User: The target is a DUF3830 domain-containing protein from Bacillaceae.

Target sequence: MKRIRFRFEGGGEVSATLLEEKAPLTCEKIWNALPLESIVTQSRWSGRELNFTYNEQDLPTRENQTIYTSLGEVCYWRDWNWEEEGTLPQALAIYYGAELARSHKGSEPVNVIAQVDYPEFDKLVQIGERIWLEGKEKIYIEKLES

Starting binder: GIREELLRMVDRVDADPALKEEARRAIREANFDERKTKVSKGFIEEYEDAVAMGMATPYFNAILLLNLIDYLR

Reply: Each effect is judged from a predicted complex, so structures and outcomes alike are computed, not measured.

User: What do R35K, M55F and A56D do in the first trial?

Reply: The modelled interface improves, making this the baseline. In the binder's loop, F55 keeps methionine's contact with target H104 and also reaches P89. Binder K35 rests against target L133, which arginine only grazed, while D56 makes no lasting contact. No single mutation can be credited.

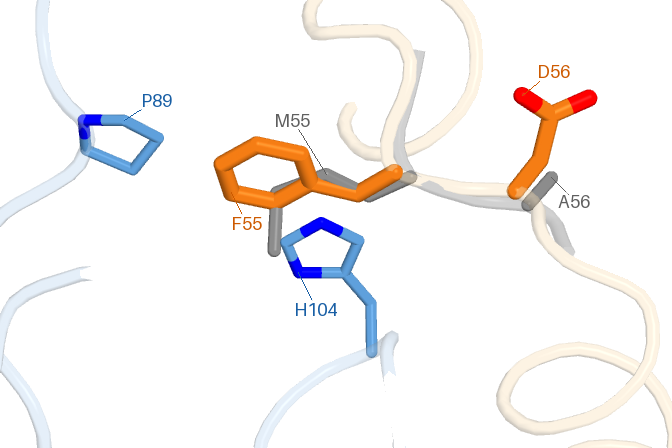
M55F and A56D with target P89 and H104; old side chains are gray, new ones orange and target residues blue. These views use one predicted model apiece and draw its polar contacts as dashes; a bond that most other predictions lack is treated as absent in the text.

User: What about K35M with F60V?

Reply: Predicted binding is essentially unchanged, so the baseline stays. M35 mostly lets go of target L133, while V60 touches target W45 and H104 as phenylalanine did, suggesting that a ring is not essential there.

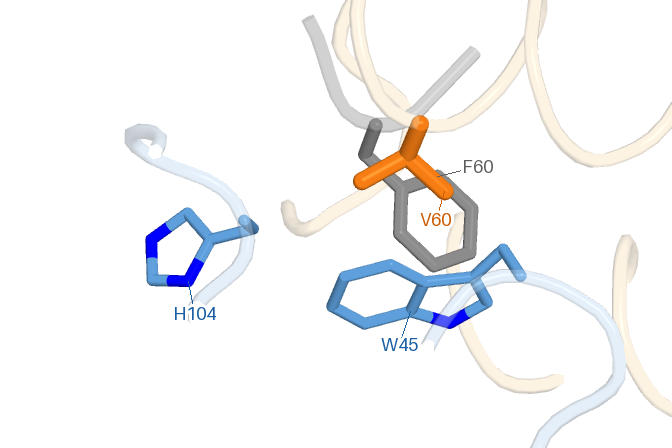
F60V with target W45 and H104.

User: And E46D with Y59L?

Reply: The binder is predicted to bind more weakly. D46 forms a salt bridge with target R44 but gives up glutamate's backbone hydrogen bond there and its packing along S43 to W45. L59 keeps only target G106, where tyrosine also covered R102 and H104. Either loss could matter.

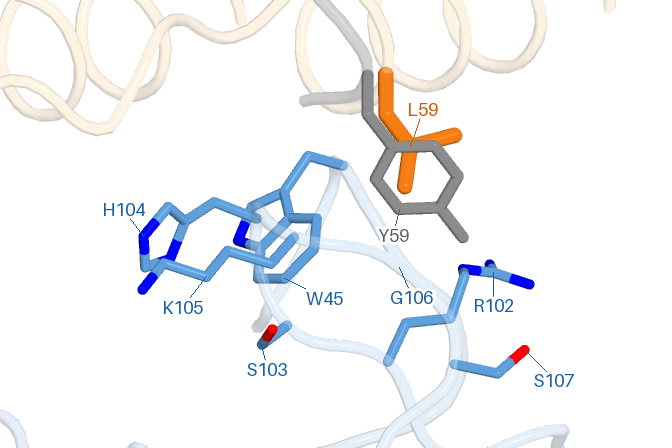
Y59L with target R102, H104 and G106.

User: How do F60L and I63Y fare?

Reply: The modelled interface deteriorates sharply. Both original residues lie against target W45, but the variant has no reliable placement, so contacts cannot show why.

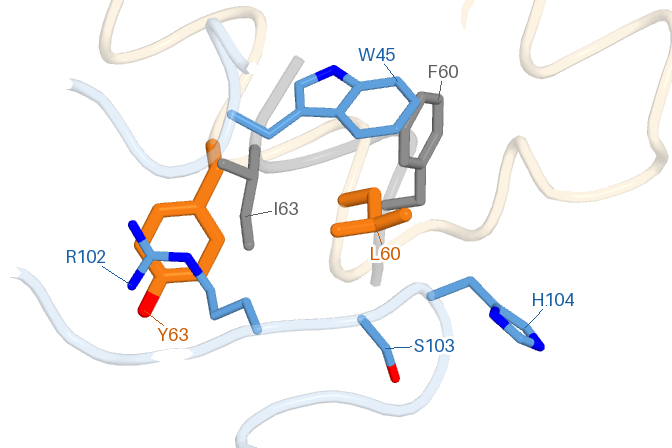
F60L and I63Y with target W45, R102 and H104.

User: What happens with F60W, L64I and Y71I?

Reply: Much weaker binding is predicted. In the baseline, binder F60 and L64 meet target W45, and binder Y71 meets target W132. Changing the partners of both tryptophans may spoil the fit, but the new pose is too uncertain to tell.

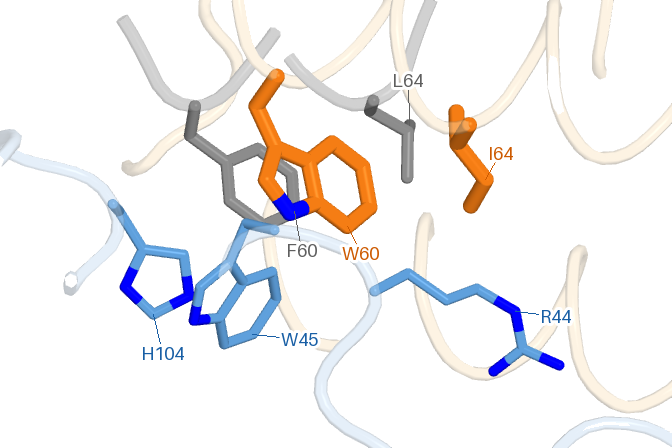
F60W and L64I with target R44, W45 and H104.

User: And F43S, F60Y and L64P?

Reply: The modelled interface deteriorates greatly, leaving no dependable pose. Serine removes the ring that lay against target R44, and proline may distort the binder helix facing target W45. The effect of F60Y cannot be separated from these.

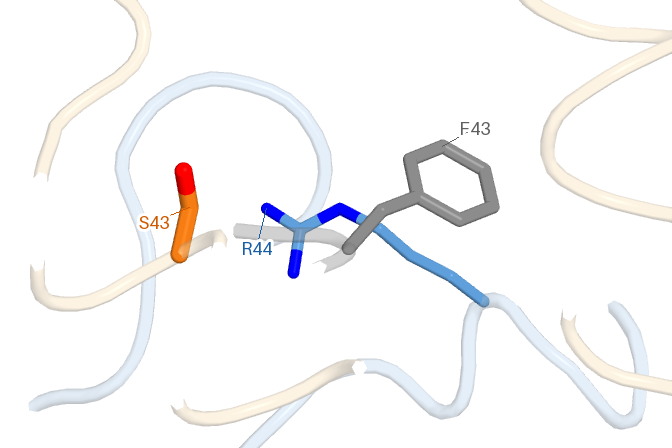
F43S with target R44, the variant overlaid on the earlier design's pose.

User: What comes of E46D, F55V and L64F?

Reply: This variant is predicted to bind more weakly. D46 again trades a hydrogen bond to the target R44 backbone for a salt bridge. The smaller V55 loses target P89, and F64 only skims target W45, where leucine packed.

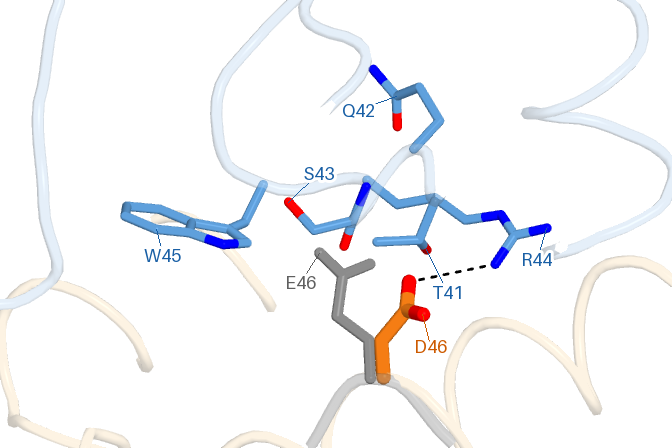
E46D with target S43, R44 and W45.

User: What does A50F do alone?

Reply: The modelled interface deteriorates. Alanine had no stable contact, and the new ring reaches target W45. However, binder L64 loses its packing on that tryptophan and binder N67 its hydrogen bond to it, so the ring may displace more useful partners.

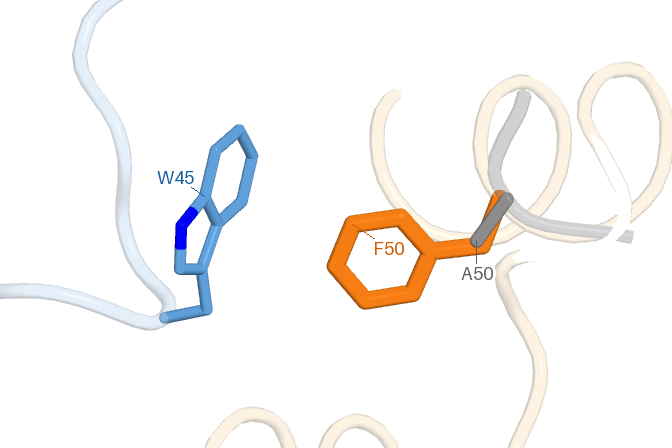
A50F with target W45.

User: How about E45Y, L64W and N67L?

Reply: Predicted binding is far weaker. Binder Y45 still touches target K136 but cannot form glutamate's salt bridge, and binder W64 loses target W45. L67 lies against target R44 and W45, but lacks the amide that hydrogen-bonded to their backbone. All three may contribute.

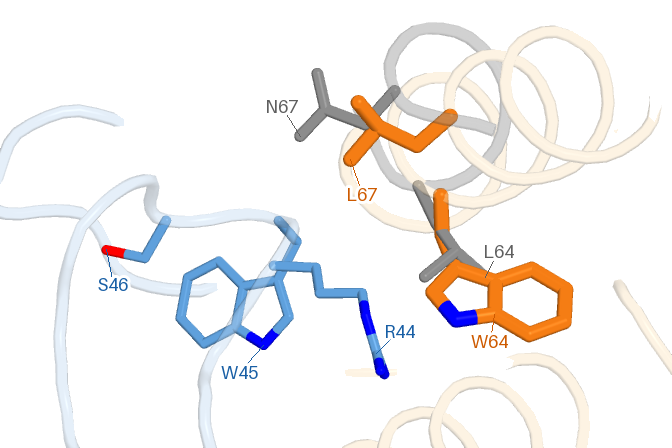
N67L and L64W with target R44, W45 and S46.

User: And E46D by itself?

Reply: It is predicted to bind more weakly. Aspartate gains the salt bridge with target R44 but loses the hydrogen bond to its backbone and the contact with target S43. Binder N67 also loses its bond to target W45. With charge unchanged, glutamate's extra reach seems to matter.

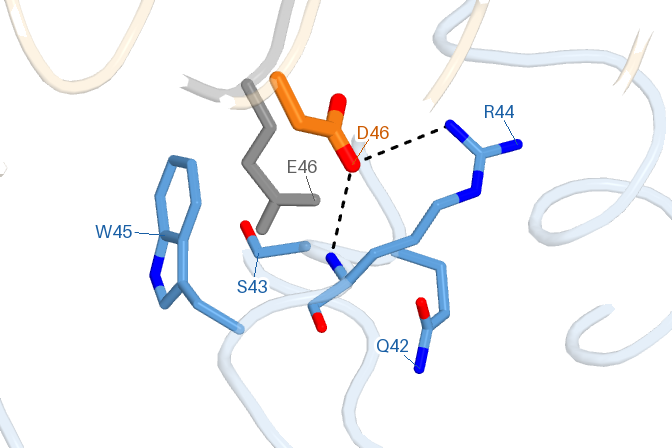
E46D with target S43, R44 and W45.

User: What do K35R, G42A and Y59T give?

Reply: A large deterioration of the modelled interface. R35 restores the starting residue, A42 adds a methyl near target R44, and T59 removes the ring spanning target R102, H104 and G106. Without a trustworthy pose, the cause stays open.

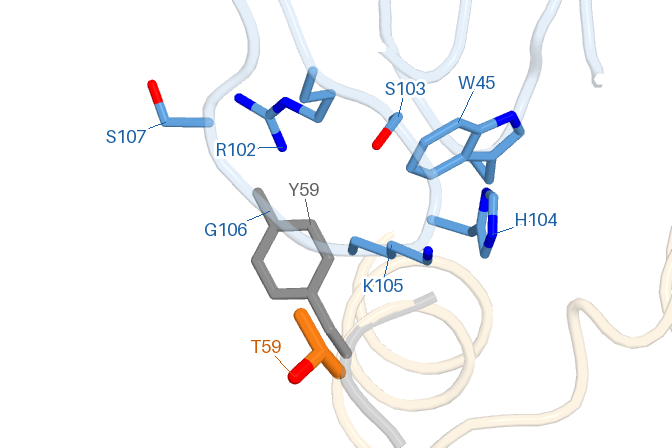
Y59T with target R102, H104 and G106, the variant overlaid on the earlier design's pose.

User: What about G42Y?

Reply: The binder is predicted to bind much more weakly. Glycine hardly met target R44, whereas tyrosine contacts target R44, E134 and G135 and hydrogen-bonds to the E134 backbone. Binder N67 loses its bond to target W45. The ring may be too bulky, though the contacts do not explain so large a drop.

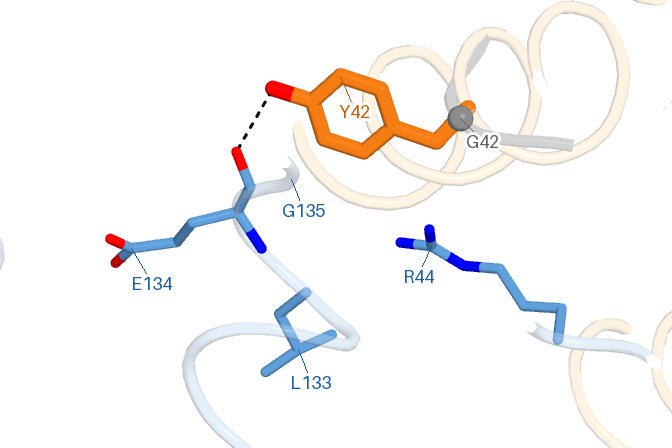
G42Y with target R44, E134 and G135.

User: And G42E?

Reply: The modelled interface improves, and G42E joins the baseline. Glutamate forms a salt bridge with target R44, lies against G135 and K136, and hydrogen-bonds to the K136 backbone. Binder K35 shifts from target L133 into a salt bridge with E134. A flexible acid plausibly suits this spot between two basic target residues.

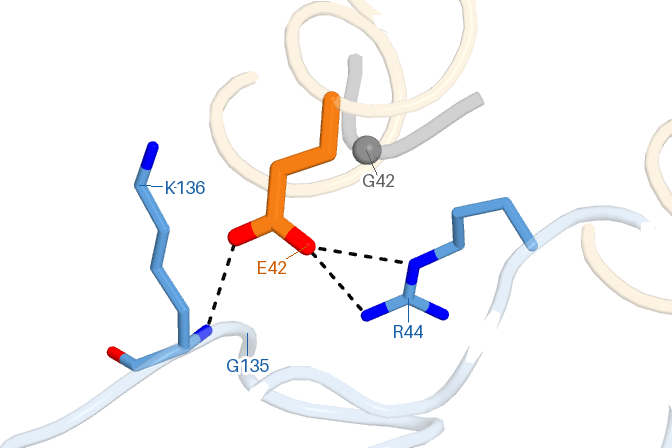
G42E with target R44, G135 and K136.

User: What does E42Q do?

Reply: Predicted binding weakens. Glutamine hydrogen-bonds to target T41 and the backbone of the target's own Q42, but loses the salt bridge to target R44 and the bond to K136. Since the two side chains are similar in size, charge appears to matter.

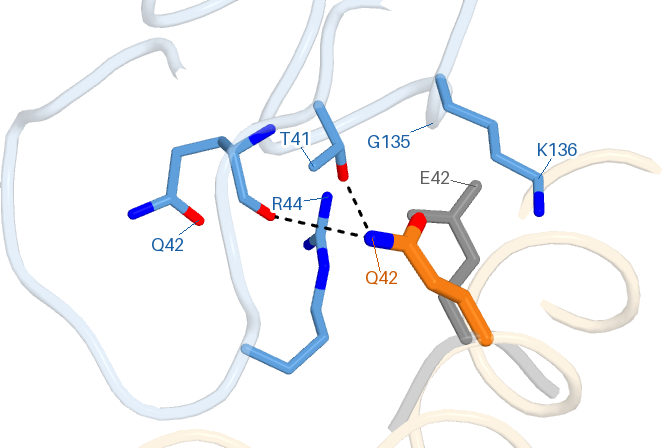
Binder E42Q with target T41, Q42, R44 and K136.

User: How does I63L fare?

Reply: It is predicted to bind more tightly and is carried forward. Both isomers contact target W45, and binder K38 gains a hydrogen bond to the target E134 backbone. Leucine may sit better in the helix, but the local contacts show no clear cause.

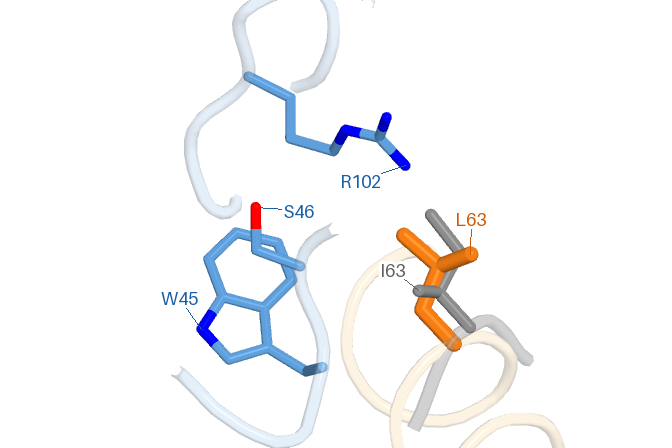
I63L with target W45, S46 and R102.

User: And N31V with F60Y?

Reply: The modelled interface improves, so both enter the baseline. Y60 touches target W45 and H104, where F60 in the preceding baseline met only W45. Binder position 31 has no persistent target contact either way. That points toward tyrosine, though the trial does not isolate it.

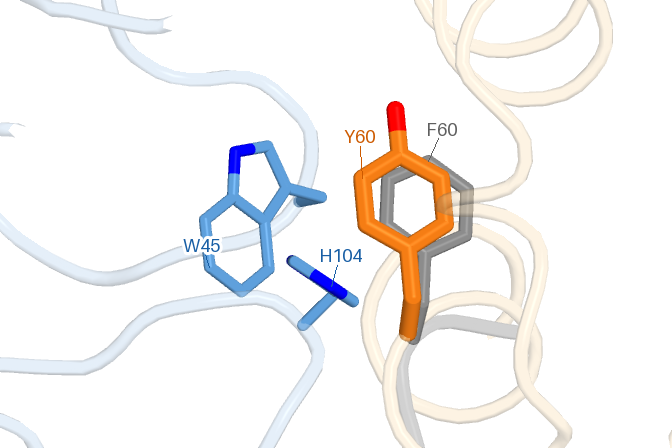
F60Y with target W45 and H104.

User: What about E42Q, T57R and N67I?

Reply: Far weaker binding is predicted, and the pose shifts. Binder Q42 replaces the salt bridge to target R44 with a hydrogen bond. R57 loses threonine's bond to the target H104 backbone, and I67 loses asparagine's bonds to the backbone of target R44 and S46. Together, these polar links probably hold the binder in register.

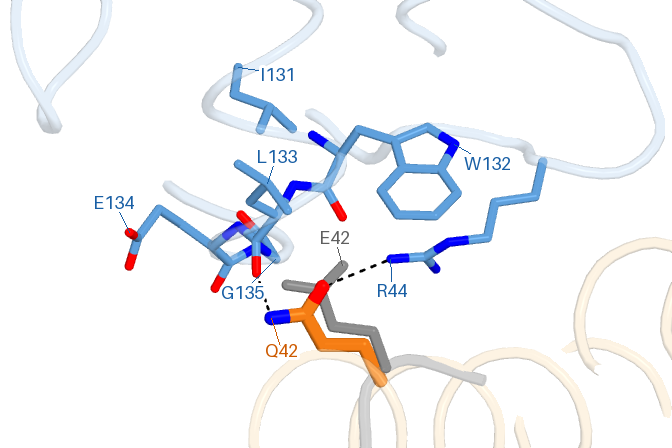
E42Q with target R44, L133 and E134, the old binder overlaid on the new pose.

User: What happens with E42G, F55L and Y60F?

Reply: The modelled interface deteriorates. Glycine gives up glutamate's links to target R44, G135 and K136, and L55 loses target P89. F60 keeps both of tyrosine's contacts, so the other two mutations are likelier causes.

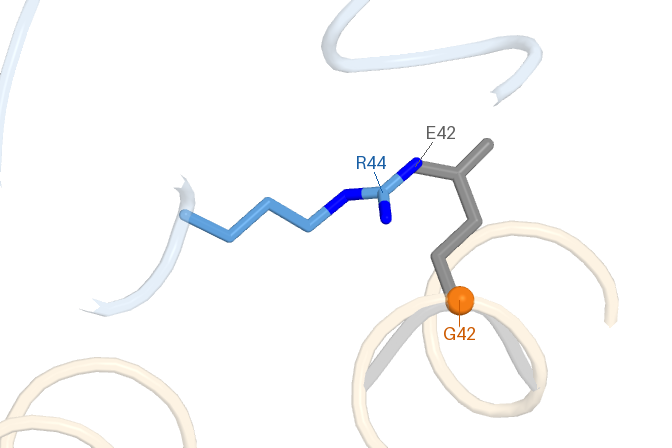
E42G with target R44, the old binder overlaid on the new pose.

User: And E42D?

Reply: The binder is predicted to bind more weakly. Aspartate keeps the bond to the target K136 backbone but loses the R44 salt bridge and G135 contact. It seems too short to span the site.

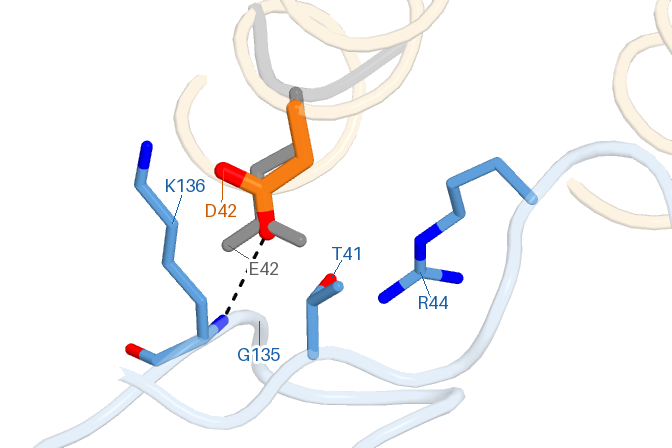
E42D with target R44, G135 and K136.

User: Which design is best overall?

Reply: The one carrying N31V, R35K, G42E, M55F, A56D, F60Y and I63L. Its interface is modelled with confidence, and it is predicted to bind far more tightly than the start.

Final binder: GIREELLRMVDRVDADPALKEEARRAIREAVFDEKKTKVSKEFIEEYEDAVAMGFDTPYYNALLLLNLIDYLR

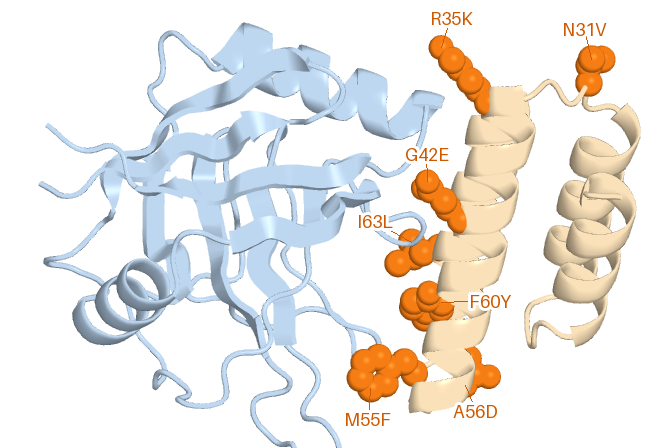
The final complex, with the target pale blue, the binder pale orange and side chains that differ from the start as orange spheres.

User: What does this target want from a binder?

Reply: The predictions favor two helices combining polar links with hydrophobic packing. On one, binder positions 42 and 46 do best with glutamate, apparently long enough to engage target R44 and its surroundings. Binder K35 and E45 add salt bridges to target E134 and K136, while binder F43 lies against target R44 and W132.

On the other, binder Y60, L63 and L64 surround target W45, and the rings of binder Y59 and Y71 cover target G106 and W132. Small polar residues, binder N67 and the loop's T57, bond to the target backbone, and an aromatic at binder position 55 reaches target P89. Apart from positions 42, 46 and 63, these preferences rest on contacts and combined mutations.

The predictions argue against shortening either key glutamate, neutralizing binder position 42, or placing large rings at 42 or 50. Combinations that replace binder L64 or make N67 hydrophobic also fare poorly. Added contacts do not necessarily help when they cost existing backbone hydrogen bonds.